# Designing a minibinder for a Flavobacterium DUF3347 protein

A methionine, with its flexible, oily side chain, sits amid the helical site on our target, a DUF3347 domain-containing protein from Flavobacterium. Around it lie other nonpolar residues and several charged ones.

The target sequence: MKNLIIAFSLFFAVGASAQAKKQLTPAKATPKAAVVAAPKLTNLEKAQKNVADLNAFIPLSAEKQATFTELFTTKYKMLEGAGDSADRKQIISYQIARKIEASIDAESFEKIKSNETLFQKLTN

The starting minibinder, 66 residues long: DDDDDDEDADGRDLFDRLKRLMRENPDGGAFFDDDFLAYLEKYMEKGDPDNARFFLENALDLLEDA

The two are predicted to dock like this:
């Protein structure tokens, strides 16, 4: 019980008691985990950056932003499992590109493809 | 639990199970869709079933988490 309380305290401060009051108010700096600037981003945080970059380039509805968040989260999970396999990485990149193409109009997709820096960030 | 489908099955059985789960869970298809499964099926025919199994197992994991 004793030494594990540090982790439970963070959990309680973020998840249970401290957060219950502010359901619909603007977020405050109470969630310290987000402020800690962890040395690594989670797959969700990486996916959110992909969506932010895409949305800044081609504006997306909230529904599409949620869809792309799920897509890119899955991308990063799959890339973790792919390790150093070039074949698995290429298959992942292929599928991500197809899903982006299917989710937006053709003109927007051509703009994304022409921005190779962005396209590589989204597919890798 | 999921071993009632004989989890030792080869990639073809995983493929068929995944297709069934995708029909039952149409909202779980952000990354995995029918066209991707068709692509993986061709990949298995080319004699690289380890890569196809990788994607099939991850798809099953995602659908079970959903």
């Amino acid at each position: 019980m004793k030494n594990l309380i540090i982790a439970f305290s963070l959990f309680f401060a973020v998840g249970a008691s401290a957060q219950a009051k502010k359901q619909l108010t603007p977020a405050k700096a109470t969630p310290k985990a987000a402020v800690v600037a962890a040395p690594k981003l989670t797959n969700l945080e990486k996916a959110q950056k992909n969506v932010a970059d895409l949305n800044a380039f081609i504006p997306l509805s909230a529904e599409k932003q949620a869809t792309f968040t799920e897509l890119f989260t899955t991308k990063y999970k799959m890339l973790e499992g792919a390790g150093d396999s070039a074949d698995r990485k290429q298959i992942i990149s292929y599928q991500i590109a197809r899903k982006i193409e299917a989710s937006i109009d053709a003109e927007s997709f051509e703009k994304i493809k022409s921005n190779e820096t962005l396209f590589q960030k989204l597919t890798n | 639990d999921d071993d009632d489908d004989d989890e030792d099955a080869d990639g073809r059985d995983l493929f068929d199970r995944l297709k069934r789960l995708m029909r039952e869970n149409p909202d779980g298809g952000a990354f995995f869709d029918d066209d991707f499964l068709a692509y993986l099926e061709k990949y298995m025919e080319k004699g690289d079933p380890d890569n196809a199994r990788f994607f099939l197992e991850n798809a099953l994991d995602l659908l079970e988490d959903a």

That methionine is the target's M78. The binder faces the site with its second and third helices and the loop preceding them. All structures and binding changes here are computed predictions, unconfirmed by measurement.

## The loop and second helix

The binder's F15 has no steady target contact, A30 rests on the target's E70, and F36 lies against I91 and Q95. Are F15Y, A30V and F36L together an improvement on the start?

No, the prediction is a step backward. Y15 stays clear of the target, V30 moves to A102 and L36 to Y94. The binder shifts, and its F31 leaves L71, T74 and I92. Losing that nonpolar packing may explain the decline.

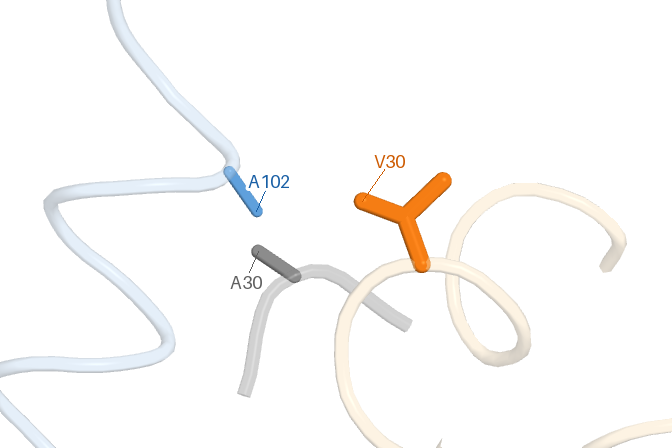
A30V near target A102, with the old binder laid onto the new pose; close-ups show old side chains in gray, new ones in orange and target residues in blue. In every panel, a dashed line is a polar contact in that particular model; a bond that most other predictions lack is treated as absent in the text.

In the binder, G28 makes no steady contact and D35 forms a salt bridge with the target's R98. What do G28H and D35E do to binding?

Predicted strength is essentially unaffected, so the start stands. H28 finds no partner, while E35 keeps the bridge and leans on R98. Either acid seems able to reach this flexible arginine.

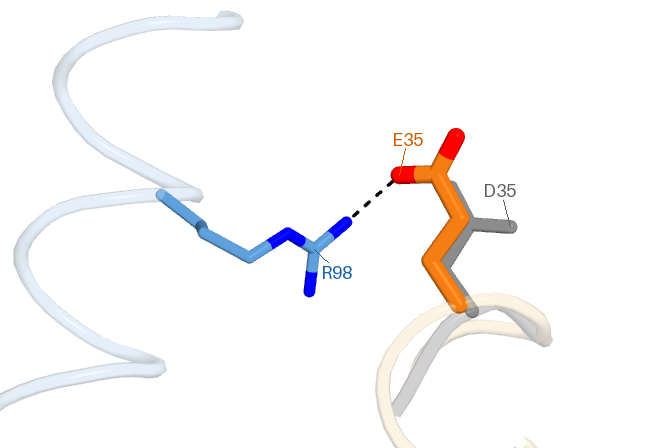
D35E with target R98.

Now combine D35E, at that same bridge, with A30V beside the target's E70 and L62I, where leucine touches T74 and K77. Would this design bind less well?

No, it is expected to bind about as well, and we keep the start. V30 meets T67, E70 and L71 and makes a backbone hydrogen bond to K99. E35 holds R98, and I62 touches K77 and M78, but the binder's F54 loses M78. Gains and losses may cancel.

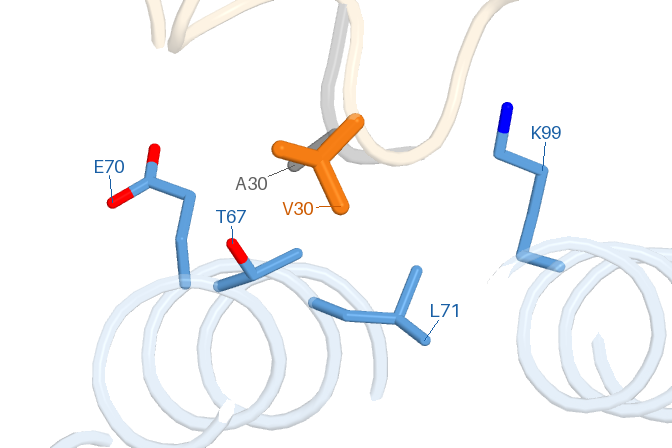
A30V with target T67, E70, L71 and K99.

Take just D35E and F36L, changing the binder's partners for R98 and for I91 and Q95. Does the pair improve on the start?

No, it is predicted to be a large step backward, with no reliable bound structure. Since D35E was tolerated twice, suspicion falls on F36L: leucine may not fill the space of the ring.

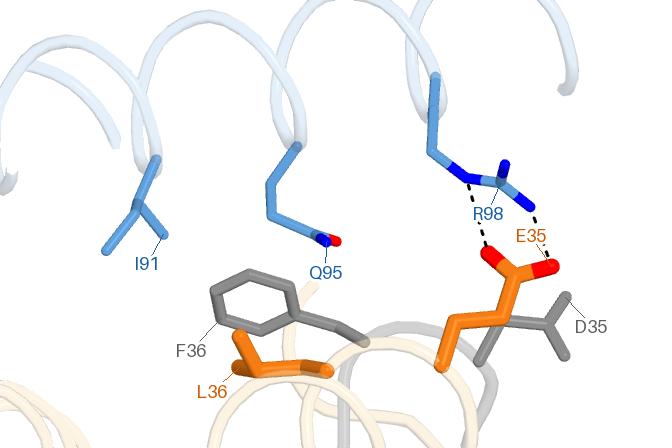
F36L and D35E with target I91, Q95 and R98.

The binder's G11 has no steady contact, whereas D33 hydrogen-bonds to the target's Q95 and forms a salt bridge with K99. How do G11N and D33N affect binding?

Predicted strength increases, and both carry forward. N11 makes no steady contact, and N33 keeps only the bond to Q95. The contacts do not explain the gain, though replacing a helical glycine might steady the fold.

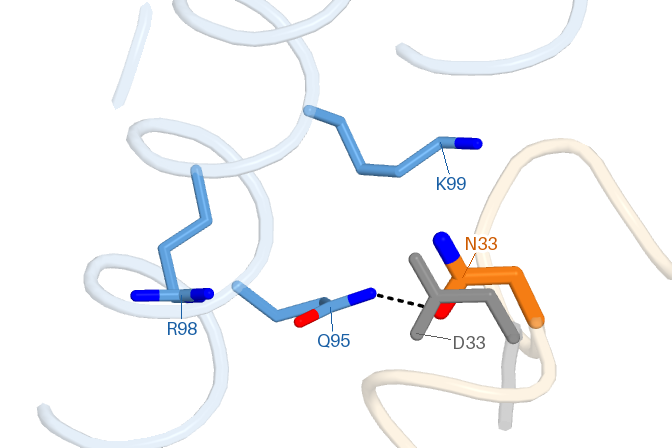
D33N with target Q95, R98 and K99.

## The third helix and its neighbors

Next come G28H, at a loop position without a partner, Y43M, where tyrosine lies on the target's I91, and L62I, where leucine grazes T74 and K77. Would they bind less well than the best design so far?

No, the model has them binding far better, and all three stay. H28 now rests on E70 and hydrogen-bonds to it, I62 settles against K77 and M78, and M43 has no steady contact. Securing both edges of the patch may help, but G28H and L62I each appeared earlier without a gain, so neither can claim the credit.

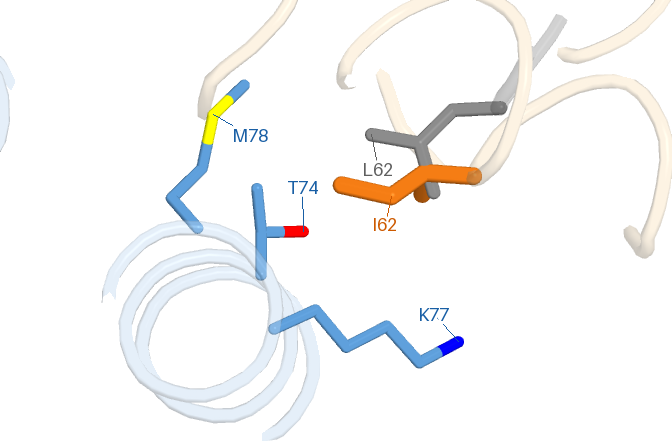
L62I with target T74, K77 and M78.

The binder's D50 just brushes the target's R88, and F54 lies over G81, A82 and R88. Do D50L and F54Y make an improvement?

No, the prediction worsens. L50 still only brushes R88, while Y54 keeps its packing and adds hydrogen bonds to the backbone of M78, G81 and A82. Those bonds may not repay the cost of stripping water from a hydroxyl, and losing an acid near R88 could also hurt.

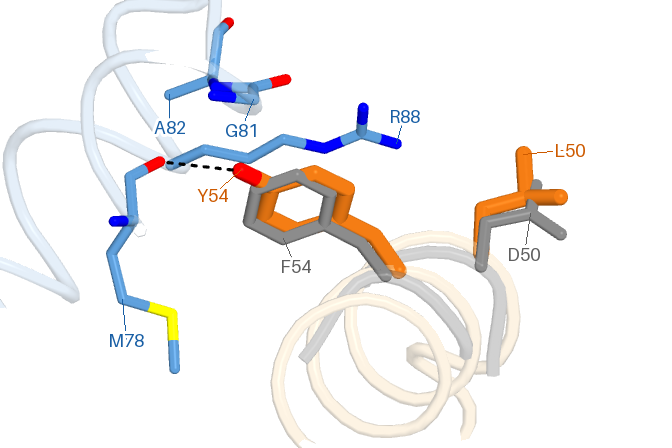
F54Y and D50L with target M78, G81, A82 and R88.

Suppose F54Y, at the same spot, comes with F31A. The binder's F31 spans the target's L71, T74, M78, Q95 and I96. What happens to binding?

Computed strength falls sharply. Y54 again bonds to the target backbone, but A31 is left with T74 and a backbone hydrogen bond to K99. A methyl group probably cannot fill the nonpolar hollow that the ring occupied.

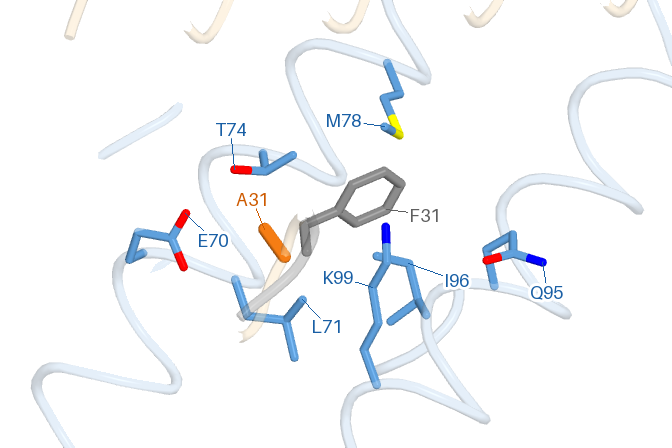
F31A with target E70, L71, T74, M78, Q95, I96 and K99.

In the binder's loop, A30 touches the target's L71, F32 covers T74 and M78, and N33 grazes K99. Would A30M, F32M and N33S weaken binding?

Yes, weaker binding is predicted. M30 reaches T67, F68, L71 and S103, and S33 hydrogen-bonds to K99, but M32 hardly meets M78. The new contacts apparently cannot make up for the lost ring.

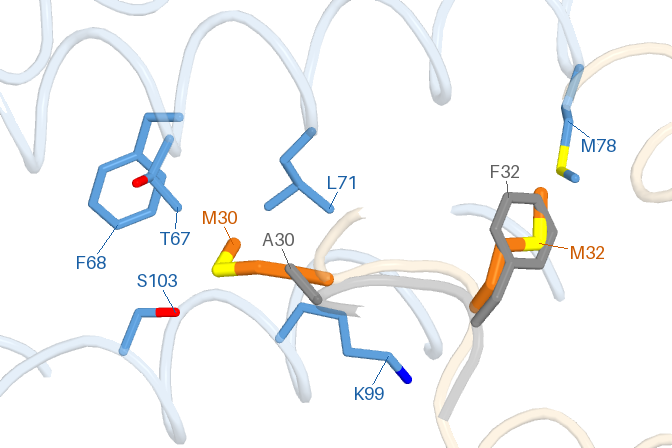
A30M and F32M with target T67, F68, L71, M78, K99 and S103, the old binder laid onto the new pose.

Consider D27A, where the binder's aspartate skims the target's E70, with F32Y over T74 and M78. Is this better than the best design so far?

No, it is a predicted step backward. A27 has no steady contact and Y32 keeps only T74, while I62 also leaves M78. As with methionine at 32, poorer cover for M78 is a plausible cause.

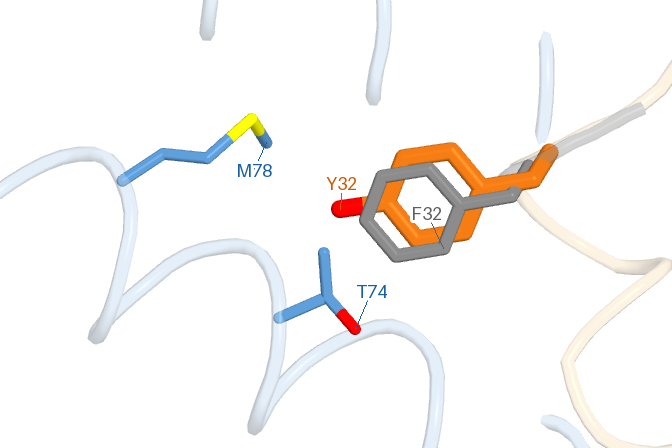
F32Y with target T74 and M78.

Three binder rings change together in F31L, F36V and F54Y. F31 fills the hollow around the target's L71 and I96, F36 lightly touches M78, Q95 and K99, and F54 covers G81, A82 and R88. What is the effect?

Predicted binding drops steeply, and no dependable pose emerges. Shrinking two rings may remove too much packing, although we cannot divide the blame.

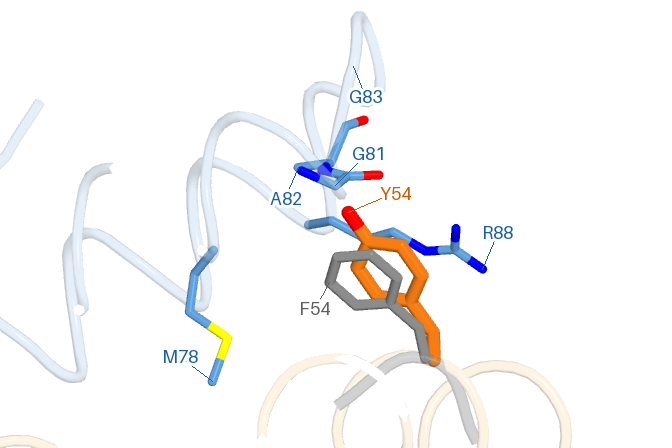
F54Y with target M78, G81, A82, G83 and R88, the variant laid onto the earlier design's pose.

The binder's F55 sits against the target's M78, I91 and I92, and A59 just reaches M78. Would F55Y and A59V bind less well?

Yes, far less well by prediction, with no trustworthy placement on the target. Both substitutions add bulk near M78, and one brings a hydroxyl to an oily surface, so crowding or buried polarity may be responsible.

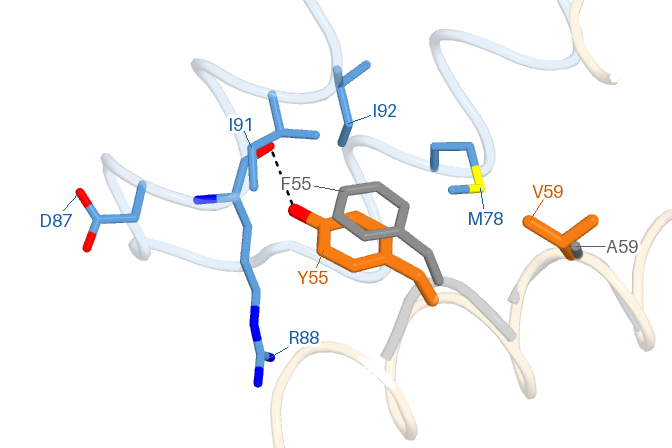
F55Y and A59V with target M78, D87, R88, I91 and I92.

At those same positions, facing the target's M78, I91 and I92, try F55L and A59G. Is this pair an improvement?

Yes, a predicted improvement, and both carry forward. L55 touches only I91, and G59 still grazes M78. Elsewhere the binder's F36 regains Q95, N51 meets I91 and F54 reaches I92. Less bulk may let these neighbors settle closer, which fits the result with the larger pair.

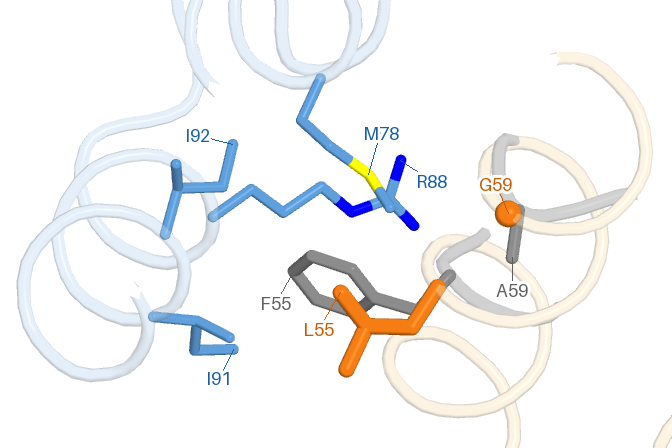
F55L and A59G with target M78, R88, I91 and I92.

## Around the target's I91 and Q95

The binder's Y39 lies along the target's I91, Y94 and Q95, and N58 rests on M78. How do Y39F and N58E change binding?

Predicted strength is about unchanged, and neither is kept. F39 makes the same contacts, suggesting that the hydroxyl is dispensable. E58 keeps M78 and adds a salt bridge to K77, perhaps worth little because water competes for surface charges.

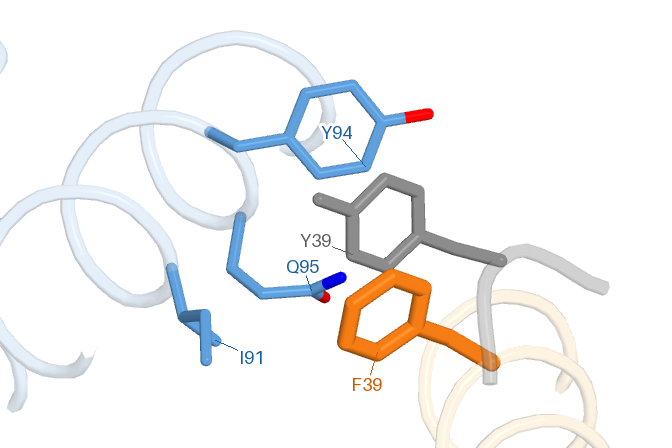
Y39F with target I91, Y94 and Q95.

By now the binder's D35 pairs with the target's R98 and K99, F36 rests on Q95, and N51 touches I91 while hydrogen-bonding to D87 and R88. Would D35H, F36I and N51A weaken binding?

Yes, greatly in the prediction, which yields no convincing complex. Histidine lacks the negative charge, isoleucine the ring and alanine the bonding amide. Any of these losses could matter.

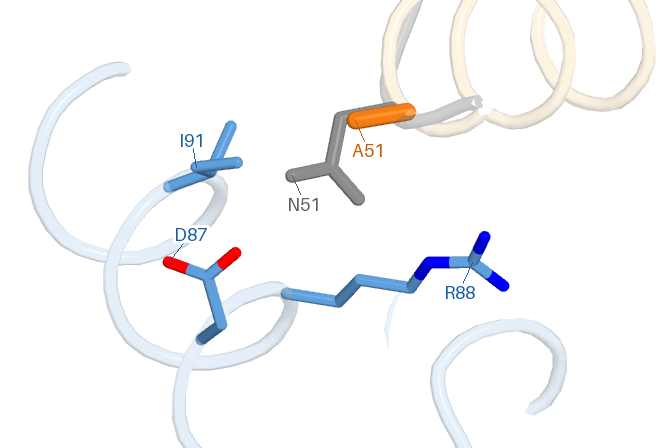
N51A with target D87, R88 and I91, the variant laid onto the earlier design's pose.

What about G29E, at a loop position with no steady contact, plus F36L beside the target's Q95 and Y39F along I91, Y94 and Q95? Do they beat the best design so far?

No, they are a large predicted step backward. E29 finds no partner, F39 keeps its contacts, and L36 only skims Q95 and K99. Looser packing at 36 is a likely contributor, and the loop may also miss glycine's flexibility.

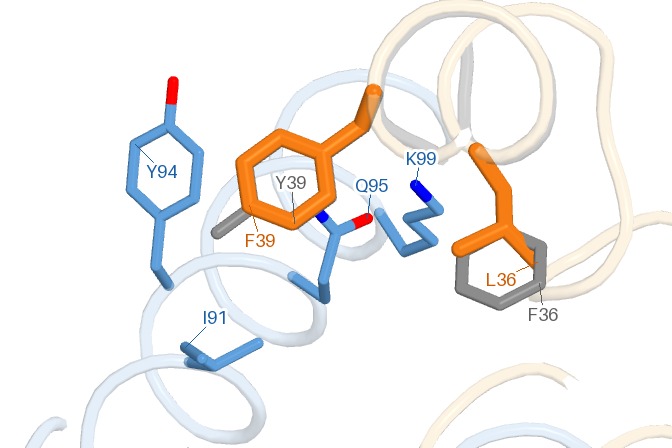
Y39F and F36L with target I91, Y94, Q95 and K99.

Pair F36L and Y39F, on that same surface, with D35E, where aspartate bridges the target's R98 and K99. What is the impact?

Predicted strength decreases. L36 touches Q95 and F39 holds its place, but E35 bridges only R98. The binder's H28 also loses its packing on E70, and F32 leaves M78. With the other two substitutions tolerated earlier, F36L is again the likeliest cause.

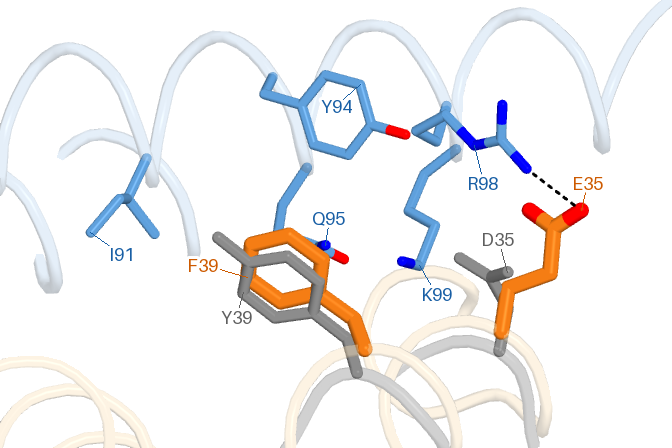
Y39F and D35E with target I91, Y94, Q95, R98 and K99.

Now take D35Q at the bridges to the target's R98 and K99, Y39P along I91, Y94 and Q95, and F54D over G81, A82, R88 and I92. Would this design bind less well?

Yes, much less well as modelled, and its pose is uncertain. Glutamine gives up the charge, proline probably disrupts the second helix, and aspartate puts a charge where a ring covered largely nonpolar surface.

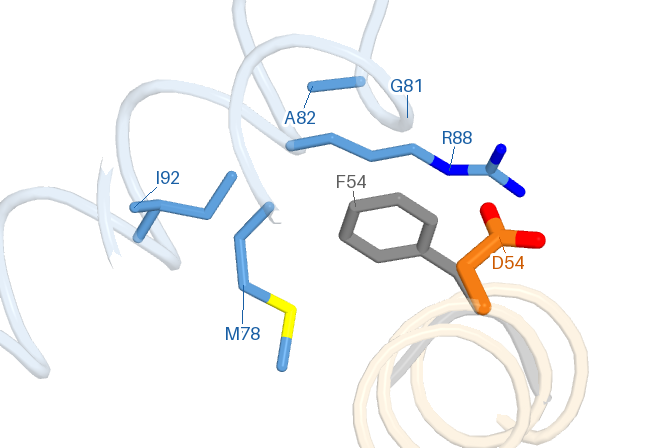
F54D with target M78, G81, A82, R88 and I92, the variant laid onto the earlier design's pose.

Combine Y39F, along the target's I91, Y94 and Q95, with F31N, where the ring spans L71, T74, M78, Q95 and I96. Is that an improvement?

No, the predicted loss is large. F39 keeps its contacts. N31 touches L71 and T74 and hydrogen-bonds to T74 and, through its backbone, K99, but abandons M78, Q95 and I96. The binder's F32 also leaves T74 and M78. Since Y39F was tolerated before, the likely lesson is that polar bonds cannot replace the ring at 31.

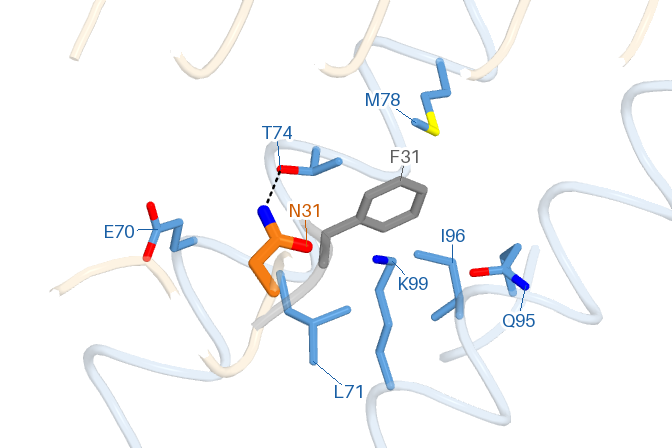
F31N with target E70, L71, T74, M78, Q95, I96 and K99.

## What the target wants

The best design overall carries G11N, G28H, D33N, Y43M, F55L, A59G and L62I. It is predicted to bind far better than the start, with a confidently modelled interface.

Its sequence: DDDDDDEDADNRDLFDRLKRLMRENPDHGAFFNDDFLAYLEKMMEKGDPDNARFLLENGLDILEDA

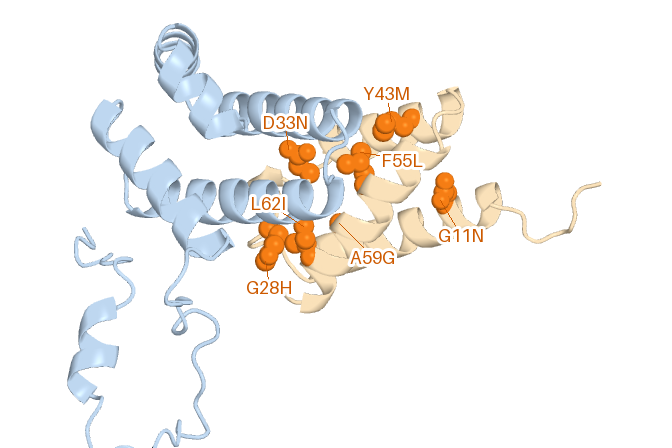
The whole final complex, target in pale blue and binder in pale orange, with side chains that differ from the start as orange spheres.

The predictions favor phenylalanine at binder position 31, filling the hollow among the target's L71, T74, M78, Q95 and I96, and at 32, covering T74 and M78. They also favor it at 36 against Q95 and at 54 over G81, A82, R88 and I92. Every design that replaced one of these rings fared worse, though always alongside other substitutions. Position 39 accepts either tyrosine or phenylalanine along I91, Y94 and Q95.

Near the target's I91 and M78, the predictions prefer the smaller pairing of L55 and G59. Around the edges, the best design places an acid at 35 by R98 and K99, an amide at 51 by D87 and R88, histidine at 28 by E70 and isoleucine at 62 by K77 and M78.

The computed results argue against shrinking the key rings, adding hydroxyls at 32, 54 or 55, crowding 55 and 59, and putting proline in the second helix. On this target, an extra hydrogen bond or salt bridge seems a poor trade for well-fitted nonpolar packing.